# Swapping side chains on a minibinder for glutathione peroxidase

A loop cysteine, with a tryptophan nearby, marked the chosen site on glutathione peroxidase, an enzyme that reduces peroxides. The binder was a 71-residue miniprotein that met this site with two helices. Every structure and binding outcome here was predicted by computer, and none was measured.

Target sequence: MAASSTATSVHDFIVKDASGKDVDLSTYKGKVLLIVNVASQCGLTNSNYTELAQLYEKYKDQGFEILAFPCNQFGGQEPGTNEEIVQFACTRFKAEYPIFDKVDVNGSNAAPIYKFLKSSKGGLFGDSIKWNFSKFLVDKEGRVVDRYAPTTSPLSIEKDIKKLLGSS

Starting binder: NRRKRELRRFFKRLQYRLEQELLRLVPENVKRVQERFGLSKEEALELLMAGASLIMQAFTKAARRIIEAVQ

The two are predicted to dock like this:
């Protein structure tokens, strides 16, 4: 997959939705994005999904979007099918934002979008995703502007989201 | 087999408890780590999260090996 090595924007990627259909991320041009790897059986699940829903409700009509990618690599805490994952998030936490096909985020089989995200905003002690609910903030031009640890609550990101929403 | 299923449930509960403690300790120790190692807040958070992640992954691997060794 050579296209990811020349990418300059998340908009350059195609991902699969929960039904396995291709989604061209260029459709999100002009939106501020919060990209989150999620899991349904994590100790951070309840708080993160609750706060993600609050952020989404407040900002979805202002050009904010959440892109959630289920991932089973951390403790095996996302073992379900895409359908089970979506049903859990939607019915328990009102997750009305896109939830995509389950992916790897680390290792040789990591999804190309995650290889790009990690290379765009690495950590001082390595680029790997450290646990469930790591977050990347992306501006309206598709550039990765910040990265947040799993322990950083979604609501604590609100100030950064508002800044990006107001900058154009 | 029943013994393996029981061990999976046991280790899932223990893994969840370990995760809760490690993830709680990360933000609680940022200032201490900053002061001890001369790190910025962001650097201390990254160090603590990297450590927590390694511990949690090691536990998961050990639990899997124990379960697979049964019978």
């Amino acid at each position: 997959m050579a296209a990811s090595s020349t990418a300059t924007s998340v908009h350059d990627f195609i991902v699969k939705d929960a039904s396995g259909k291709d989604v061209d991320l260029s459709t999100y041009k002009g939106k501020v994005l919060l990209i989150v790897n999620v899991a349904s059986q994590c100790g951070l699940t309840n708080s993160n999904y609750t706060e993600l829903a609050q952020l989404y409700e407040k900002y979805k009509d202002q050009g904010f979007e959440i892109l959630a990618f289920p991932c089973n690599q951390f403790g095996g805490q996302e073992p379900g099918t895409n359908e089970e994952i979506v049903q859990f998030a939607c019915t328990r936490f009102k997750a009305e934002y896109p939830i995509f096909d389950k992916v790897d985020v680390n290792g040789s089989n990591a999804a190309p979008i995650y290889k790009f995200l990690k290379s765009s905003k690495g950590g001082l002690f390595g680029d790997s995703i450290k646990w469930n609910f790591s977050k990347f903030l992306v501006d309206k031009e598709g550039r990765v502007v910040d990265r947040y640890a799993p322990t950083t609550s979604p609501l604590s990101i609100e100030k950064d989201i508002k800044k990006l929403l107001g900058s154009s | 087999n029943r013994r393996k299923r029981e061990l999976r449930r046991f280790f899932k509960r223990l893994q969840y408890r370990l995760e809760q403690e490690l993830l709680r300790l990360v933000p609680e120790n940022v200032k201490r780590v900053q002061e001890r190692f001369g790190l910025s807040k962001e650097e201390a958070l990254e160090l603590l999260m990297a450590g927590a992640s390694l511990i949690m992954q090691a536990f998961t691997k050990a639990a899997r090996r124990i379960i697979e060794a049964v019978q």

Each trial made one or more swaps in the parent, the best binder up to that point.

## Trial 1: Ser53→Thr

Introducing Ser53→Thr brought a predicted decline in binding. On helix 2, threonine kept serine's packing and backbone hydrogen bond with target Lys130 and also reached Trp131, but binder Glu46 stopped packing on target Leu124. The branched side chain may have nudged the helix. The swap was dropped.

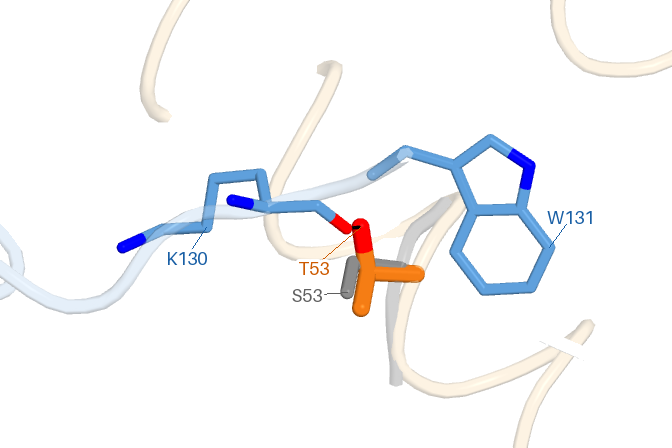
Ser53→Thr beside target Lys130 and Trp131, with the old side chain gray, the new one orange and target residues blue. Throughout, dashed lines are the polar contacts of just the one model drawn; the discussion ignores those that don't recur across predictions.

## Trial 2: Glu42→Lys

In the computational screen, Glu42→Lys was predicted to strengthen binding. The helix 2 glutamate had made no steady contact, whereas lysine formed a salt bridge with target Asp146 and a hydrogen bond to the Arg147 backbone. Complementary charge probably outweighed the packing that binder Glu46 lost on target Gly123 and Leu124. This became the parent.

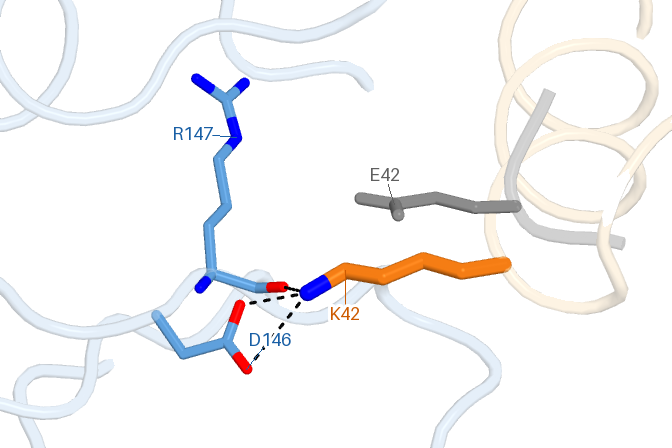
Glu42→Lys with target Asp146 and Arg147.

## Trial 3: Glu21→Phe, Leu45→Glu, Leu47→Phe

After Glu21→Phe, Leu45→Glu and Leu47→Phe, the modelled binder held the target more tightly than the parent did. Position 21 made no steady contact either way, and position 45 still only grazed target Thr152. Phe47 replaced leucine against target Phe125, and binder Glu46 regained target Gly123. Pairing aromatic rings may have helped, though no swap was isolated. All three were kept.

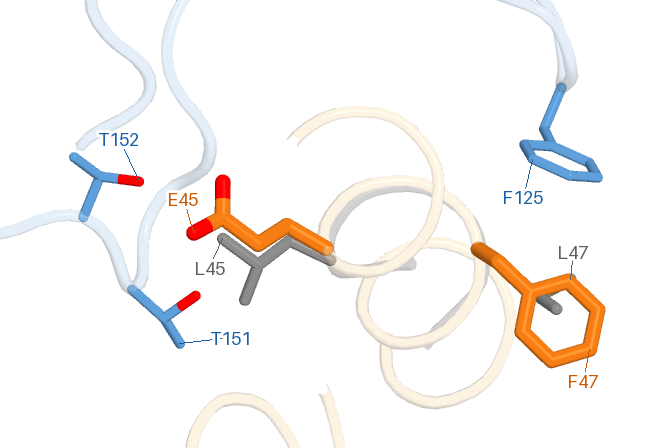
Leu45→Glu and Leu47→Phe with target Phe125, Thr151 and Thr152.

## Trial 4: Glu19→Asn, Leu23→Glu, Val26→Glu

Predicted affinity after Glu19→Asn, Leu23→Glu and Val26→Glu stood far below the parent's, and the binder could not be placed reliably. On the parent's helix 1, Glu19 had hydrogen-bonded to target Gly43, Gln77 and Trp131, while Leu23 and Val26 had covered target Leu44 and Thr151. Putting charges where nonpolar side chains had packed was a plausible cause. The set was rejected.

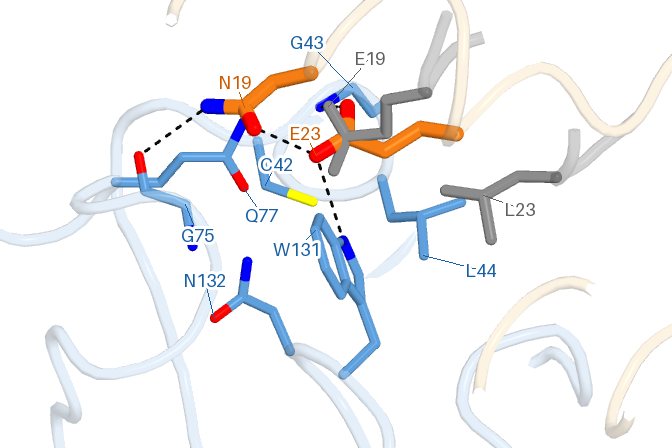
Leu23→Glu and Glu19→Asn near target Gly43, Leu44, Gln77 and Trp131.

## Trial 5: Lys12→Gly, Tyr16→Phe, Met49→Leu

Combining Lys12→Gly, Tyr16→Phe and Met49→Leu gave weaker computed binding. Glycine gave up a faint touch on target Gln41, while Phe16 added target Cys42 to its Gly43 contact. Leu49 kept target Pro150 but traded Trp131 for Lys130 and Ala149. Leaving the tryptophan may have hurt, as may glycine's tendency to loosen a helix. The parent stayed.

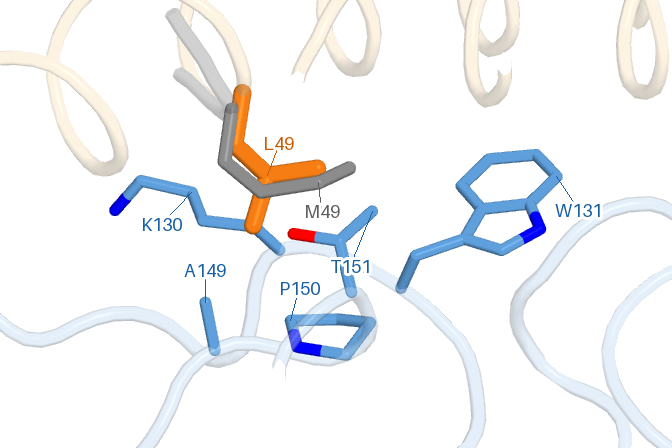
Met49→Leu among target Lys130, Trp131, Ala149 and Pro150.

## Trial 6: Gln20→Asn

Gln20→Asn was predicted to leave binding essentially unchanged. Both amides only brushed target Gly43, so side-chain length seemed to matter little at this edge of helix 1. The swap was not adopted.

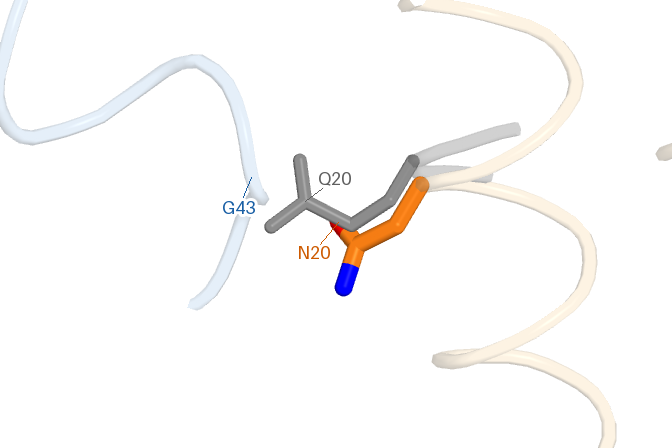
Gln20→Asn beside target Gly43.

## Trial 7: Pro27→Phe, Glu46→Asp, Ala52→Val

With Pro27→Phe, Glu46→Asp and Ala52→Val, the binder was expected to grip more tightly than the parent. Phe27 kept proline's contact with target Thr151 and added Leu44. Asp46 stopped packing on target Leu124 but hydrogen-bonded to the Phe125 backbone as well as that of Leu124, suggesting that a shorter acid suited the loop's amide groups. Position 52 had no steady contact, and binder Lys42 lost its bond to target Arg147. Credit could not be divided, and all three were carried forward.

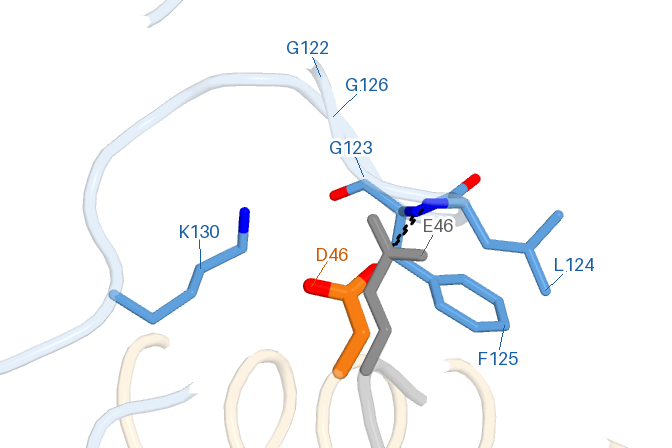
Glu46→Asp against target Gly123, Leu124 and Phe125.

## Trial 8: Lys12→Ala, Glu43→Thr, Met49→Ile

Computed affinity after Lys12→Ala, Glu43→Thr and Met49→Ile fell below the parent's. Ala12 lost the faint contact with target Gln41, and Thr43 still lay on target Leu124. Ile49 reached target Thr151 but, like leucine earlier, left Trp131. Binder Asp46 also lost its hold on target Gly123 and Leu124. Methionine's flexible reach looked useful, although both trials that replaced it also removed Lys12. The set was dropped.

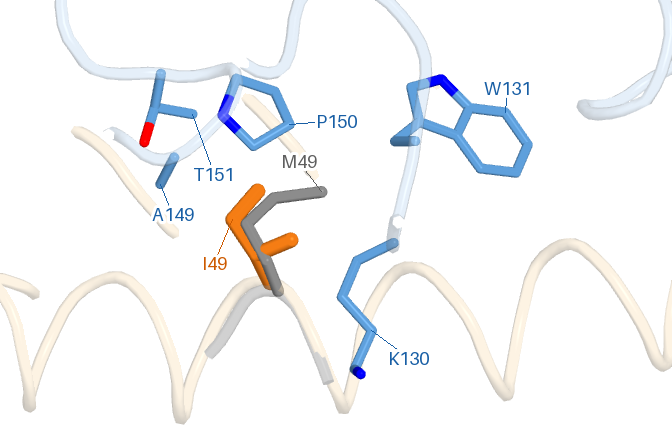
Met49→Ile among target Lys130, Trp131, Pro150 and Thr151.

## Trial 9: Tyr16→Gln

Introducing Tyr16→Gln produced no real shift in predicted binding. Tyrosine had rested on target Gly43 and glutamine found no steady partner, so that contact apparently contributed little in this parent. Tyr16 was retained.

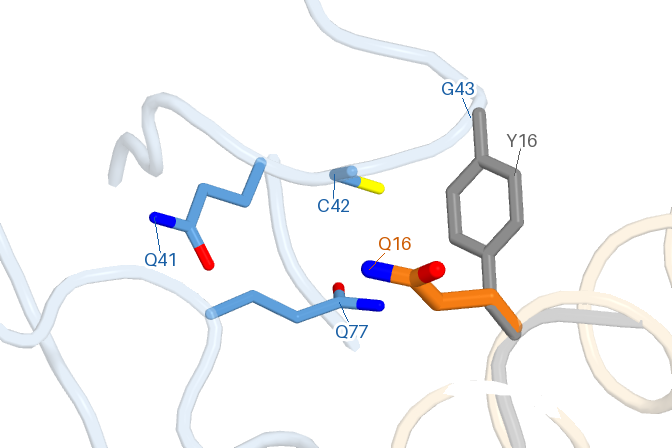
Tyr16→Gln near target Gln41, Cys42, Gly43 and Gln77.

## Trial 10: Glu19→Gly, Gln20→Asn, Leu23→Phe

Together, Glu19→Gly, Gln20→Asn and Leu23→Phe were predicted to strengthen binding. Gly19 surrendered hydrogen bonds to target Gln77 and Trp131, and Asn20 only skimmed Gly43. Where leucine had touched just target Leu44, Phe23 also spread over Cys42, Trp131 and Thr151. Binder Tyr16 gained target Gln41 and Cys42, while binder Gln15 lost its hydrogen bond to target Gly75.

Removing the glutamate, a helical turn away, may have made room for the ring to cover this largely nonpolar patch, but neither of those swaps was tried alone. The variant became the parent.

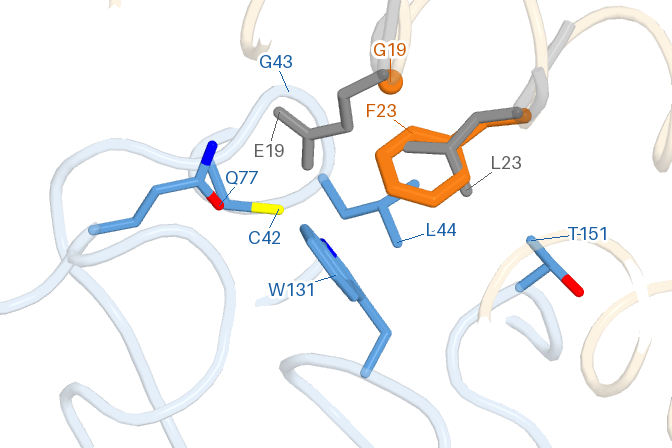
Leu23→Phe and Glu19→Gly with target Cys42, Leu44, Gln77, Trp131 and Thr151.

## Trial 11: Asn20→Tyr, Phe27→Tyr, Glu45→Arg

After Asn20→Tyr, Phe27→Tyr and Glu45→Arg, the modelled binder held on far more loosely than the parent. Tyr20 settled on target Gly43, and Tyr27 stayed on Thr151. Glu45 had by now gained a hydrogen bond to target Thr152, which arginine exchanged for packing on Ala149. Binder Asp46 lost its bond to target Leu124, and binder Lys42 moved from target Tyr148 to Arg147. The bulky arginine may have disturbed helix 2, though its share was unknown. None was kept.

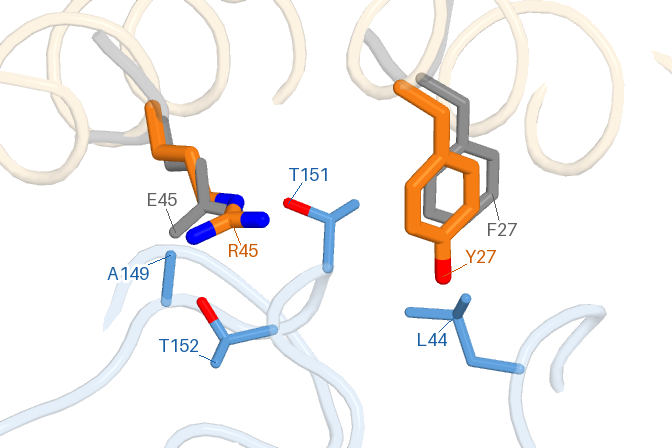
Glu45→Arg and Phe27→Tyr near target Ala149, Thr151 and Thr152.

## Trial 12: Tyr16→Glu, Lys42→Glu, Asp46→Val

Expected affinity after Tyr16→Glu, Lys42→Glu and Asp46→Val lay far below the parent's, with no trustworthy bound arrangement. The swaps removed the ring beside target Cys42, the charge paired with Asp146 and the acid bonded to the Leu124 and Phe125 backbone. Valine's side chain cannot accept hydrogen bonds, which offered one explanation among several. The set was rejected.

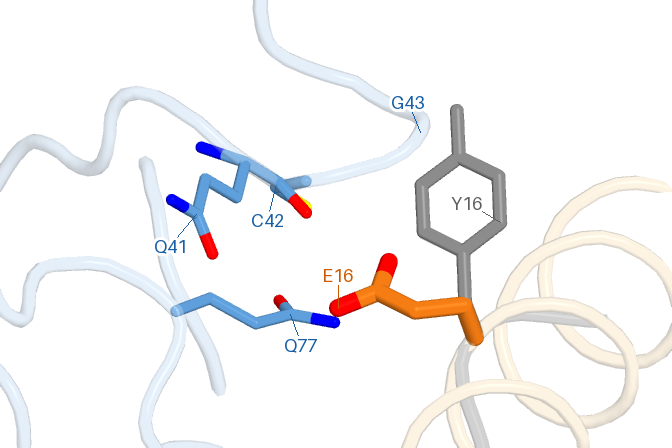
Tyr16→Glu, laid onto the parent's pose, near target Gln41, Cys42 and Gly43.

## Trial 13: Gln15→His, Ala50→Tyr, Met56→Val

Bringing in Gln15→His, Ala50→Tyr and Met56→Val caused a large predicted decline in binding. His15 kept target Gly75 and added Trp131, Tyr50 kept Phe125 and added Lys130, and Val56 remained on Trp131. The contacts did not explain the loss, though tyrosine may have crowded a space suited to alanine. The parent stayed.

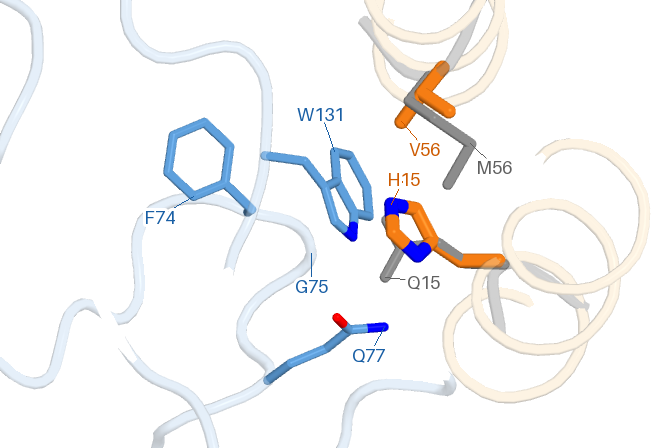
Gln15→His and Met56→Val near target Gly75 and Trp131.

## Trial 14: Leu25→Ala, Phe27→Lys, Lys42→Glu

The screen predicted about the same binding for Leu25→Ala, Phe27→Lys and Lys42→Glu. Position 25 had no steady contact, and Lys27 still lay on target Thr151. Glu42 lost the salt bridge to target Asp146, but binder Asp46 formed one with target Lys130, perhaps compensating. Lys42 thus appeared dispensable in this setting. The swaps were not adopted.

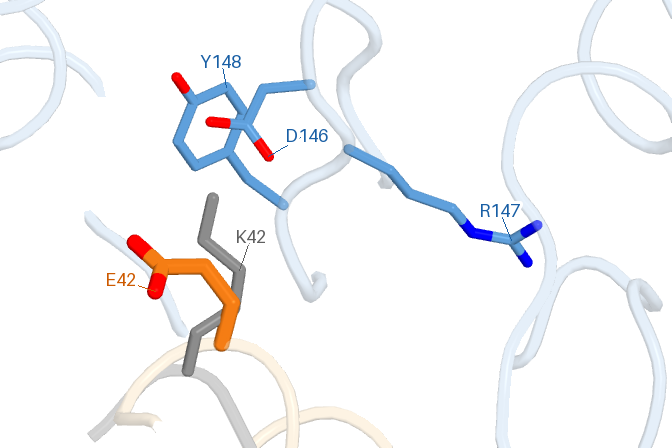
Lys42→Glu beside target Asp146, Arg147 and Tyr148.

## Trial 15: Gln15→Tyr, Tyr16→Val, Asp46→Asn

With Gln15→Tyr, Tyr16→Val and Asp46→Asn, the computed hold was much looser than the parent's, and no dependable pose emerged. The replaced residues had touched target Gly75, the Cys42 loop and the Leu124 loop, respectively. Neutral asparagine might bind backbone amides less well than aspartate, but as in trial 12, Tyr16 changed too. The set was discarded.

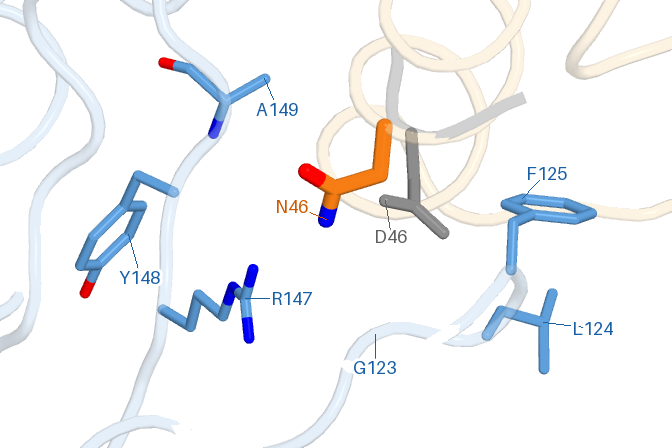
Asp46→Asn near target Gly123, Leu124 and Phe125.

## Trial 16: Ser53→Ala

Predicted affinity after Ser53→Ala stood about level with the parent's. Serine by now only packed on target Lys130, and alanine did likewise. Given the earlier threonine result, small size seemed to matter more than the hydroxyl. Ser53 remained.

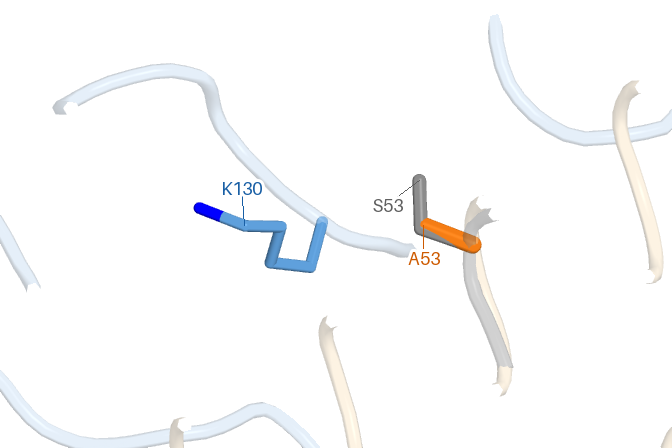
Ser53→Ala beside target Lys130.

## The final design and the target's preferences

The best design came from trial 10 and included the swaps of trials 2, 3 and 7. It had a confidently modelled interface and was predicted to bind far better than the starting binder.

Final binder: NRRKRELRRFFKRLQYRLGNFLFRLVFENVKRVQERFGLSKKEAEDFLMAGVSLIMQAFTKAARRIIEAVQ

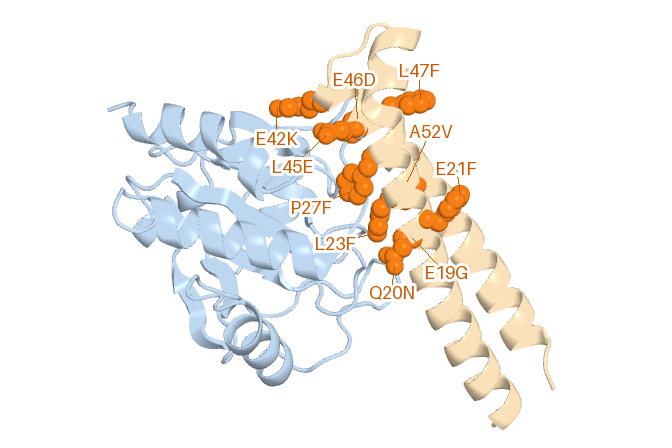
The final complex, with the target pale blue, the binder pale orange and side chains that differ from the start as orange spheres.

On helix 1, the predictions favored Phe23, paired with Gly19, over target Cys42, Leu44, Trp131 and Thr151. Binder Val26 and Phe27 extended the cover of target Thr151, although lysine was tolerated at 27 in combination. Binder Lys12 and Gln15 met the target's Gly75 loop, and Tyr16 lay along its Cys42 loop.

On helix 2, they favored aspartate at 46 for the target's Leu124 and Phe125 backbone, phenylalanine at 47 against Phe125, and methionines at 49 and 56 against Trp131. Small residues suited binder positions 50 and 53, and Glu45 supplied a hydrogen bond to target Thr152. Lysine at 42, facing target Asp146, helped in isolation but later appeared replaceable.

The predictions argued against threonine at 53 and, less firmly because the swaps came in groups, against acids at 23 and 26, arginine at 45, branched residues at 49, bulk at 50, and losing Tyr16 and Asp46 together.